Substitutions in a minibinder against a DUF551 domain-containing protein

A tyrosine set in a loop between two aspartates is the most distinctive residue of this site on the target, a DUF551 domain-containing protein. The site also includes strands bearing leucines, tyrosines and charged residues, and a proline-rich stretch near the end of the chain. The binder is a 90-residue minibinder with three helices. All structures and outcomes described here are computed predictions, and none has been tested by experiment.

Target sequence: MANWIKCSERMPEKYTDVLIYTTDPGEILLAYLNKSNEFRYDRDYDGDEMTCYATHWQPLPEPPQE

Starting binder sequence: NHHDGDDAAAPREMARILILVMSNALRRLGIRIERLRAKGKAKKVARLERRRRELEELKRRTRSAPSMSAPEMARFLRSIINELRPVLRQ

A model of the two together, with the target as the first chain:
């Protein structure tokens, strides 16, 4: 569990892509936190928005300076 | 900080995580394509088939990445993420 941050301790900045860990179904997803504190991880072309609940998140790597 | 184990471990772990993210997205996309095909939604199927091909290529590039330094790997993974984001978010 190195580098994972508990959502109970702090949430990521909104509209910033992060990795999340979900408890159901227990997957790692690329997602962002919306204004309603829901993690959006996919957009369905047939109209379904894919949101989920996460227990942990971690930031994506920053580009190196150079 | 460019020791062989520590420098390579974090970027390599991120690469494995991104491959897992892409594999899971491909699984979900396949189910979605089957549903839309059964409903006769040919236009949406074609759009999602293109997304599937893009995800498969990104996954291949990440899995096949050559040996590189930790800063080079971080730059490479950021470029993968920048391409992955619109594919997943569209």

Every substitution is in the binder. Each design is made from the current lead, the best binder so far, which at first is the starting sequence.

Following p.Leu20Arg, p.Asn24Arg, p.Met68Ala and p.Arg89Lys, how does the binder compare with the current lead? It is predicted to bind worse, and is set aside. In the lead, Leu20 on helix 1 grazes target Ile28, Asn24 rests against target Glu27, and the loop residue Met68 has no lasting contact. Arg89, on helix 3, forms a salt bridge with target Asp17 and lies against target Tyr32. The new design cannot be placed reliably on the target, so its contacts are unknown, and no single substitution can be blamed.

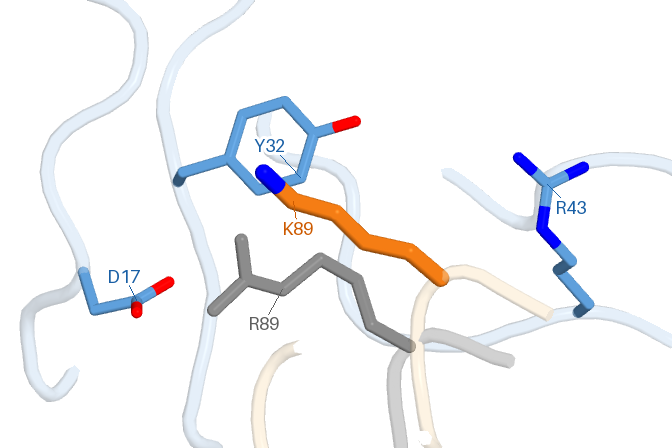
Close-up of p.Arg89Lys, with the old side chain gray, the new one orange, and target Asp17, Tyr32 and Arg43 blue. Here and below, any dashes link polar atoms that lie close in one sampled model; the description keeps to bonds found in a majority of the models.

In terms of binding, is p.Val45Ala an improvement or a regression? Neither; it is predicted to perform on par. Binder position 45, on helix 2, makes no persistent contact with either side chain, so trimming it probably takes nothing from the interface. The lead keeps valine.

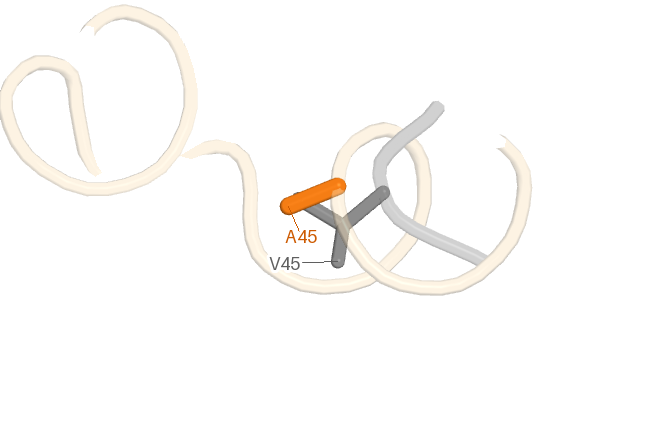
Close-up of p.Val45Ala, with no target residue near enough to be drawn.

Is the design with p.Asn24Arg, p.Pro71Arg, p.Ile81Gln and p.Arg89Lys better, worse or the same for binding the target? Far worse, by prediction, and it is dropped. Besides altering positions 24 and 89 again, it replaces Pro71, which skims target Pro64, and Ile81, which sits against target Leu60 and Pro61. Both are on helix 3. A polar glutamine may suit that nonpolar surface poorly, but no dependable bound arrangement emerges to confirm this.

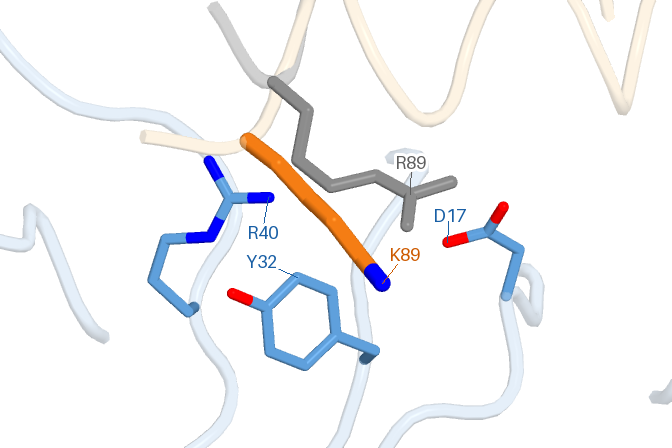
Close-up of p.Arg89Lys with target Asp17, Tyr32 and Arg40.

Is the p.Arg75Lys design a stronger or weaker binder than the current lead? Neither; its predicted binding is about level. On helix 3, lysine leans on target Pro64 just as arginine does, probably because both offer a long hydrocarbon stem to the proline ring. Arg75 stays.

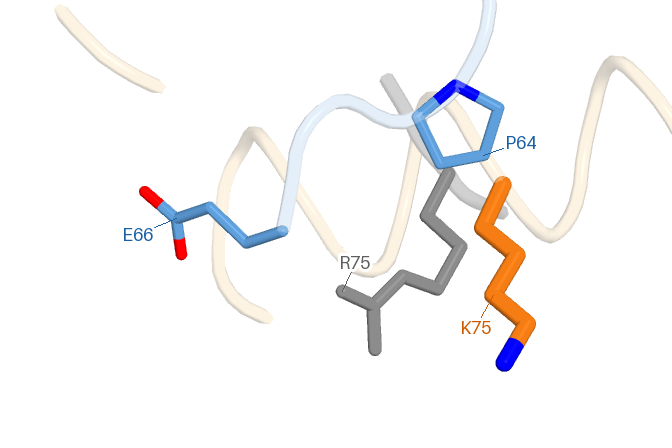
Close-up of p.Arg75Lys with target Pro64 and Glu66.

Is it true that p.Val21Thr, p.Asn24Phe and p.Leu36Thr together would impair recognition of the target? True, recognition is predicted to suffer, and the lead is unchanged. All three lie on helix 1, where Val21 nestles against target Ile28 and Leu29, Asn24 meets target Glu27, and Leu36 has no regular partner. Threonine would bring a hydroxyl to a greasy patch, and phenylalanine a bulky ring beside an acid. Either might hurt, but how this design sits on the target is uncertain.

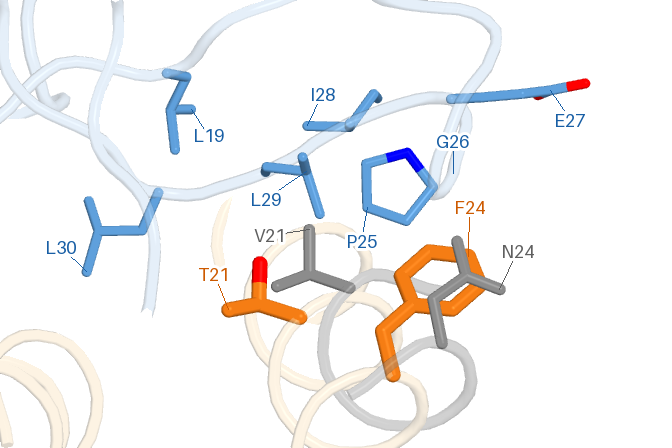
Close-up of p.Val21Thr and p.Asn24Phe with target Leu19, Glu27, Ile28, Leu29 and Leu30.

Do p.Arg35Gln, p.Arg78Gln, p.Arg85Tyr and p.Arg89Ala make the association less stable? Yes, it is predicted to become less stable, and none is kept. Arg35 on helix 1 has no lasting contact in the lead. On helix 3, Arg78 hydrogen-bonds to the backbone of target Pro61 and touches target Pro63, while Arg85 and Arg89 form salt bridges with target Asp17. Taking so much positive charge away from an acidic surface is a plausible cost, although the design has no trustworthy placement and the effects cannot be separated.

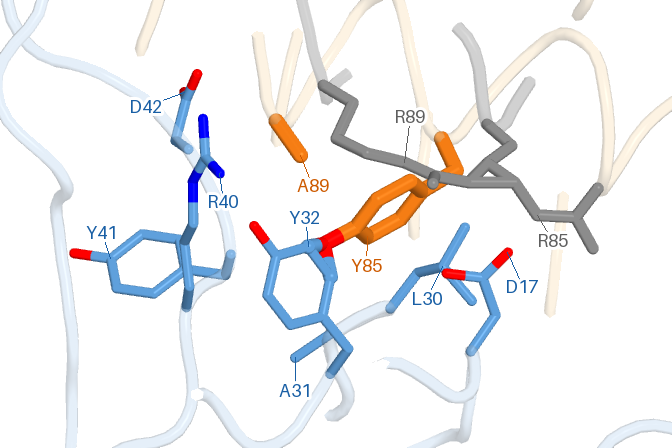
Close-up of p.Arg89Ala and p.Arg85Tyr with target Asp17, Leu30, Tyr32, Arg40 and Tyr41.

Following p.Leu20Gln, how does the binder compare with the current lead? It is expected to bind comparably. Leucine and glutamine alike only brush target Ile28, which suggests that this helix 1 position is too peripheral for the added polarity to matter. Leu20 remains.

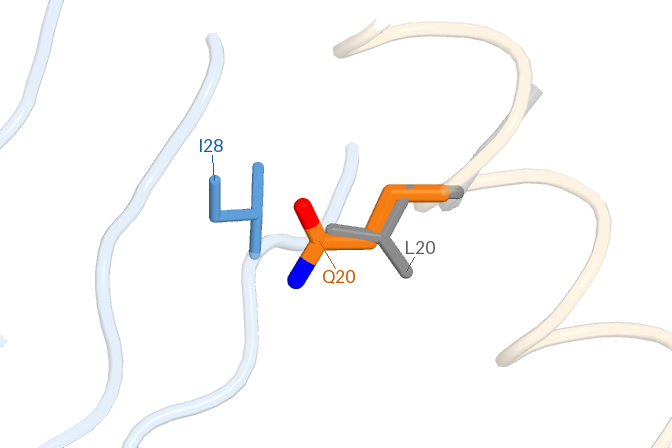
Close-up of p.Leu20Gln with target Ile28.

Is p.Arg35Tyr an improvement or a regression in binding? Neither; it is computed to be on par. Where the helix 1 arginine has no steady partner, the tyrosine settles against target Tyr45, the loop tyrosine. Aromatic rings often pair well, and the contacts do not explain why this pairing brings no clear gain. It is not carried forward.

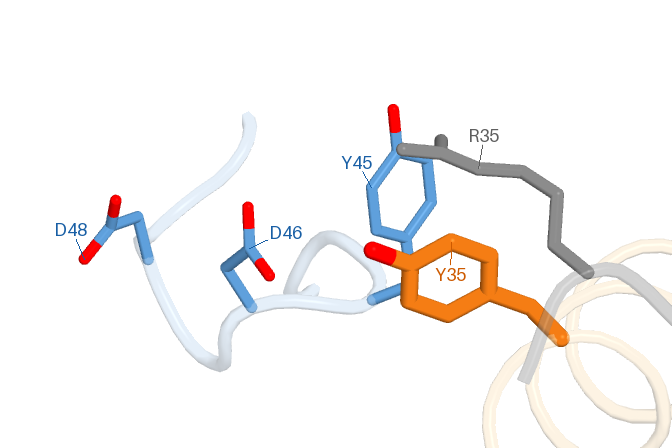
Close-up of p.Arg35Tyr with target Tyr45, Asp46 and Asp48.

Is the design with p.Arg28Lys, p.Leu88Ile and p.Arg89Leu better, worse or the same for binding? About the same, as modelled, so the lead stands. On helix 1, Arg28 forms salt bridges with target Glu27 and Asp42 and lies along target Tyr41; lysine keeps only the link to Glu27. On helix 3, Leu88 touches target Leu30 and shares a backbone hydrogen bond with target Arg43, whereas isoleucine merely skims target Tyr41, Asp42 and Arg43.

Binder Leu89 gives up the salt bridge to target Asp17, but fits against target Leu30, Tyr32 and Tyr41 and makes a backbone hydrogen bond with target Arg40. Gains here may offset losses at the other positions.

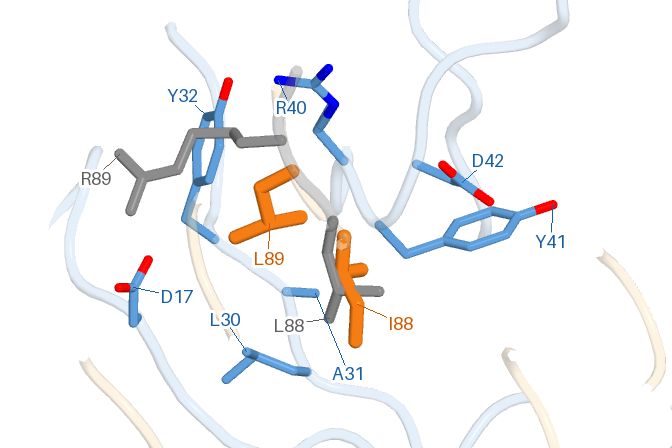
Close-up of p.Arg89Leu and p.Leu88Ile with target Asp17, Leu30, Tyr32, Arg40 and Tyr41.

Is the p.Arg32Asn design a stronger or weaker binder? Neither; it is predicted to be about equal to the lead, and is not adopted. Arg32 on helix 1 forms a salt bridge with target Asp42 and touches target Asp44, while the shorter asparagine holds on to nothing. The salt bridge therefore seems dispensable, perhaps because binder Arg28 and Arg51 already pair with the same aspartate.

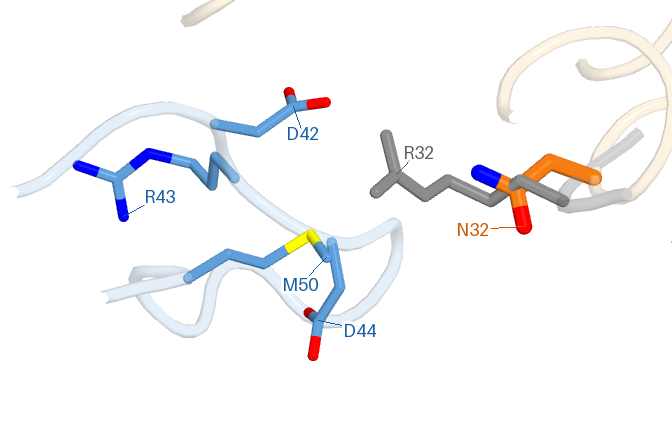
Close-up of p.Arg32Asn with target Asp42, Arg43, Asp44 and Met50.

Is it true that p.Asn24Arg, p.Glu57Arg and p.Ile81Gln would impair recognition? True, predicted recognition is greatly impaired, and the design is discarded. Glu57 on helix 2 has no regular contact in the lead, whereas Asn24 meets target Glu27 and Ile81 meets target Leu60 and Pro61. The new contacts cannot be read with confidence. This design and the earlier steep loss share p.Asn24Arg and p.Ile81Gln, while the design with Arg24 and an intact Ile81 loses less. That hints at a need for a nonpolar residue at 81, without isolating it.

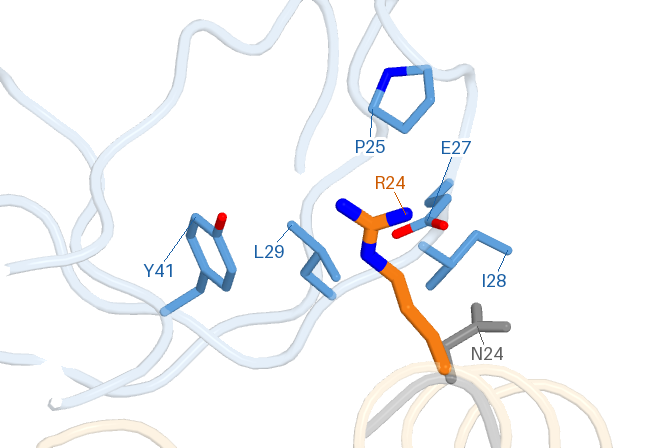
Close-up of p.Asn24Arg, with the variant laid onto the earlier design's pose, beside target Pro25, Glu27, Ile28, Leu29 and Tyr41.

Do p.Arg32Gln, p.Leu36Ala and p.Arg51Lys make the association less stable? No, it is predicted to become far more stable, and this design becomes the current lead. In place of arginine's contacts with target Asp42 and Asp44, Gln32 hydrogen-bonds to the backbone of target Arg43 and rests against target Tyr45. Ala36, a turn further along helix 1, lightly touches that tyrosine, where leucine has no steady contact. Lys51 on helix 2 preserves the salt bridge with target Asp42, and binder Glu13 gains a contact with target Met1.

Glutamine is one carbon longer than asparagine, which may let its amide reach a backbone that asparagine misses, and the small alanine may leave room for the target loop. The gain nevertheless belongs to the three substitutions together.

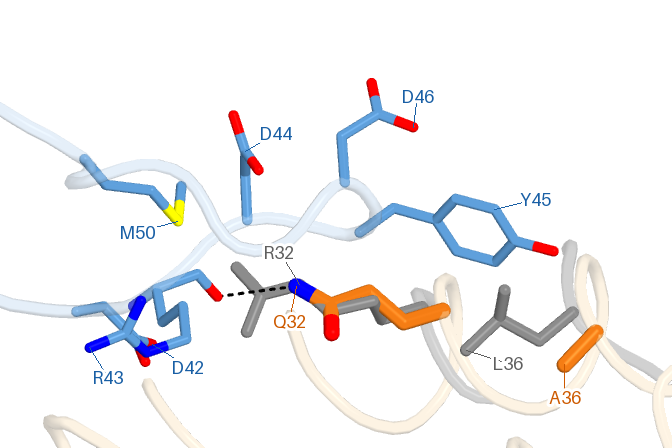
Close-up of p.Arg32Gln and p.Leu36Ala with target Asp42, Arg43, Asp44 and Tyr45.

Following p.Arg89Phe, how does the binder compare with the current lead? It is predicted to bind better, and the substitution is carried forward. At the end of helix 3, Arg89 pairs with target Asp17 and touches target Tyr32, but in this lead it also lies against target Arg40, bringing like charges close. Phenylalanine loses the salt bridge and spreads over target Leu30, Ala31, Tyr32, Arg40 and Tyr41. The backbone hydrogen bond with target Arg43 survives, and another forms with target Arg40. An uncharged ring probably suits this partly aromatic surface while relieving the repulsion, in keeping with the similar contacts that leucine finds here.

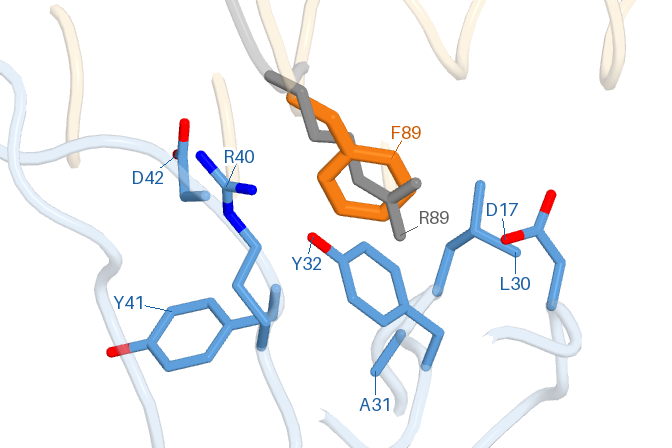
Close-up of p.Arg89Phe with target Asp17, Leu30, Ala31, Tyr32, Arg40 and Tyr41.

Are p.Ile17Leu, p.Ser23Arg, p.Asn24Ala and p.Leu48Lys together an improvement or a regression? A predicted improvement, and all four enter the lead. On helix 1, Ile17 touches target Met1 and Leu19, whereas leucine lies between target Leu19 and Ile28. Position 23 has no lasting contact either way. Asn24 by now only grazes target Glu27, Ile28 and Leu29, and alanine grazes just the last. On helix 2, Lys48 brushes target Tyr45, where leucine in the preceding lead has no firm contact.

Elsewhere, binder Val21 gains contact with target Leu30, and binder Lys51 loses its salt bridge to target Asp42. Helix 1 may be seated more snugly on the nonpolar strands, though no one substitution can be credited.

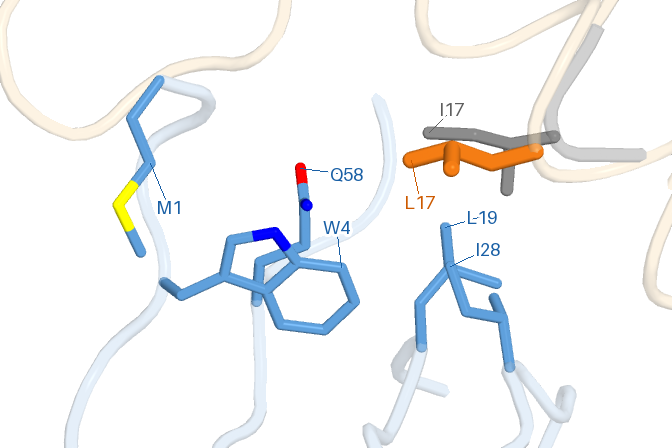
Close-up of p.Ile17Leu with target Met1, Trp4, Leu19, Ile28 and Gln58.

Is the p.Ala8Asp design better, worse or the same for binding? About the same in prediction, so Ala8 stays. Neither side chain engages the target from this loop position. Binder Lys51 regains its salt bridge with target Asp42, and binder Phe89 picks up a contact with target Leu30; these contacts seem to come and go with little effect.

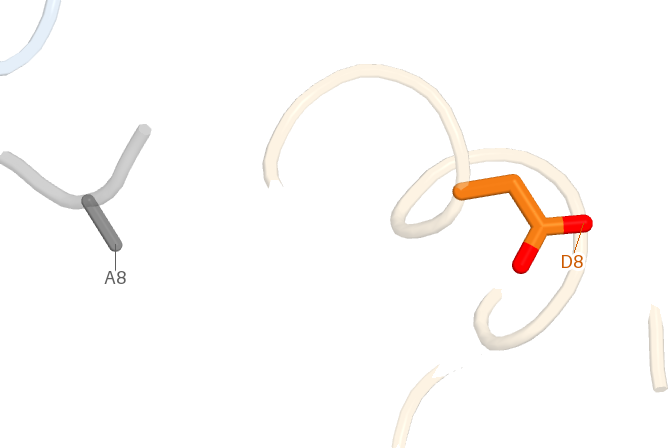
Close-up of p.Ala8Asp, with the old binder laid onto the new pose and no target residue near enough to be drawn.

Is the p.Asp6Ala design a stronger or weaker binder than the current lead? Neither; it is expected to be about on par. This loop position has no sustained contact before or after, so its charge probably matters little to the interface. The lead keeps Asp6.

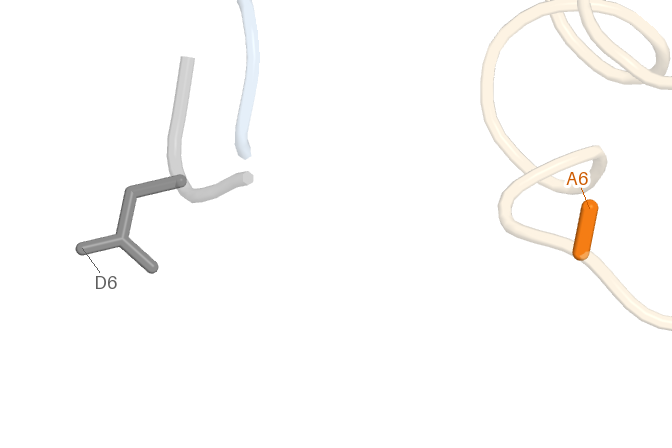
Close-up of p.Asp6Ala, with the old binder laid onto the new pose and no target residue within drawing range.

Which design is best overall? It is the one carrying p.Ile17Leu, p.Ser23Arg, p.Asn24Ala, p.Arg32Gln, p.Leu36Ala, p.Leu48Lys, p.Arg51Lys and p.Arg89Phe. It is predicted to bind far better than the starting binder, and its interface is modelled with confidence.

Final binder sequence: NHHDGDDAAAPREMARLLILVMRAALRRLGIQIERARAKGKAKKVARKERKRRELEELKRRTRSAPSMSAPEMARFLRSIINELRPVLFQ

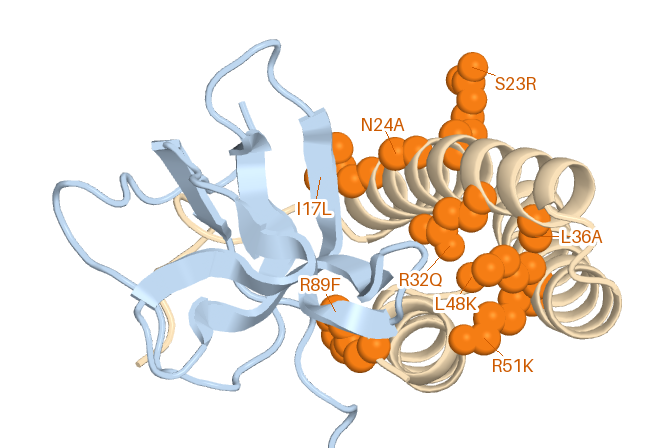
The whole final complex, with the target pale blue, the binder pale orange, and side chains that differ from the start as orange spheres.

What does this target want from a binder? The predictions favor a nonpolar center built from helices 1 and 3. Binder Met14, Leu17 and Val21 together cover target Leu19, Ile28, Leu29 and Leu30. Binder Met14 and Ile81 meet target Leu60, and binder Leu84 and Leu88 close in on target Leu30. The clearest single preference is for phenylalanine over arginine at binder position 89, against target Tyr32, Arg40 and Tyr41, where the backbone of binder residues 88 to 90 hydrogen-bonds with target Arg43.

Around that center, the favored design keeps positive side chains at 28 and 85, paired with target Asp42 and Asp17 respectively. At the loop, the predictions favor glutamine at binder position 32, in combination with Ala36 and Lys51. The glutamine reaches the target backbone and joins the long side chains of binder Arg35, Lys39 and Lys44 around target Tyr45.

The predictions disfavor combinations that put a bulky residue at binder position 24, make 21 or 81 polar, or strip several arginines from helix 3, although none of these effects is isolated. The single substitutions tried at binder positions 6, 8, 20, 35, 45 and 75 leave predicted binding about where it is.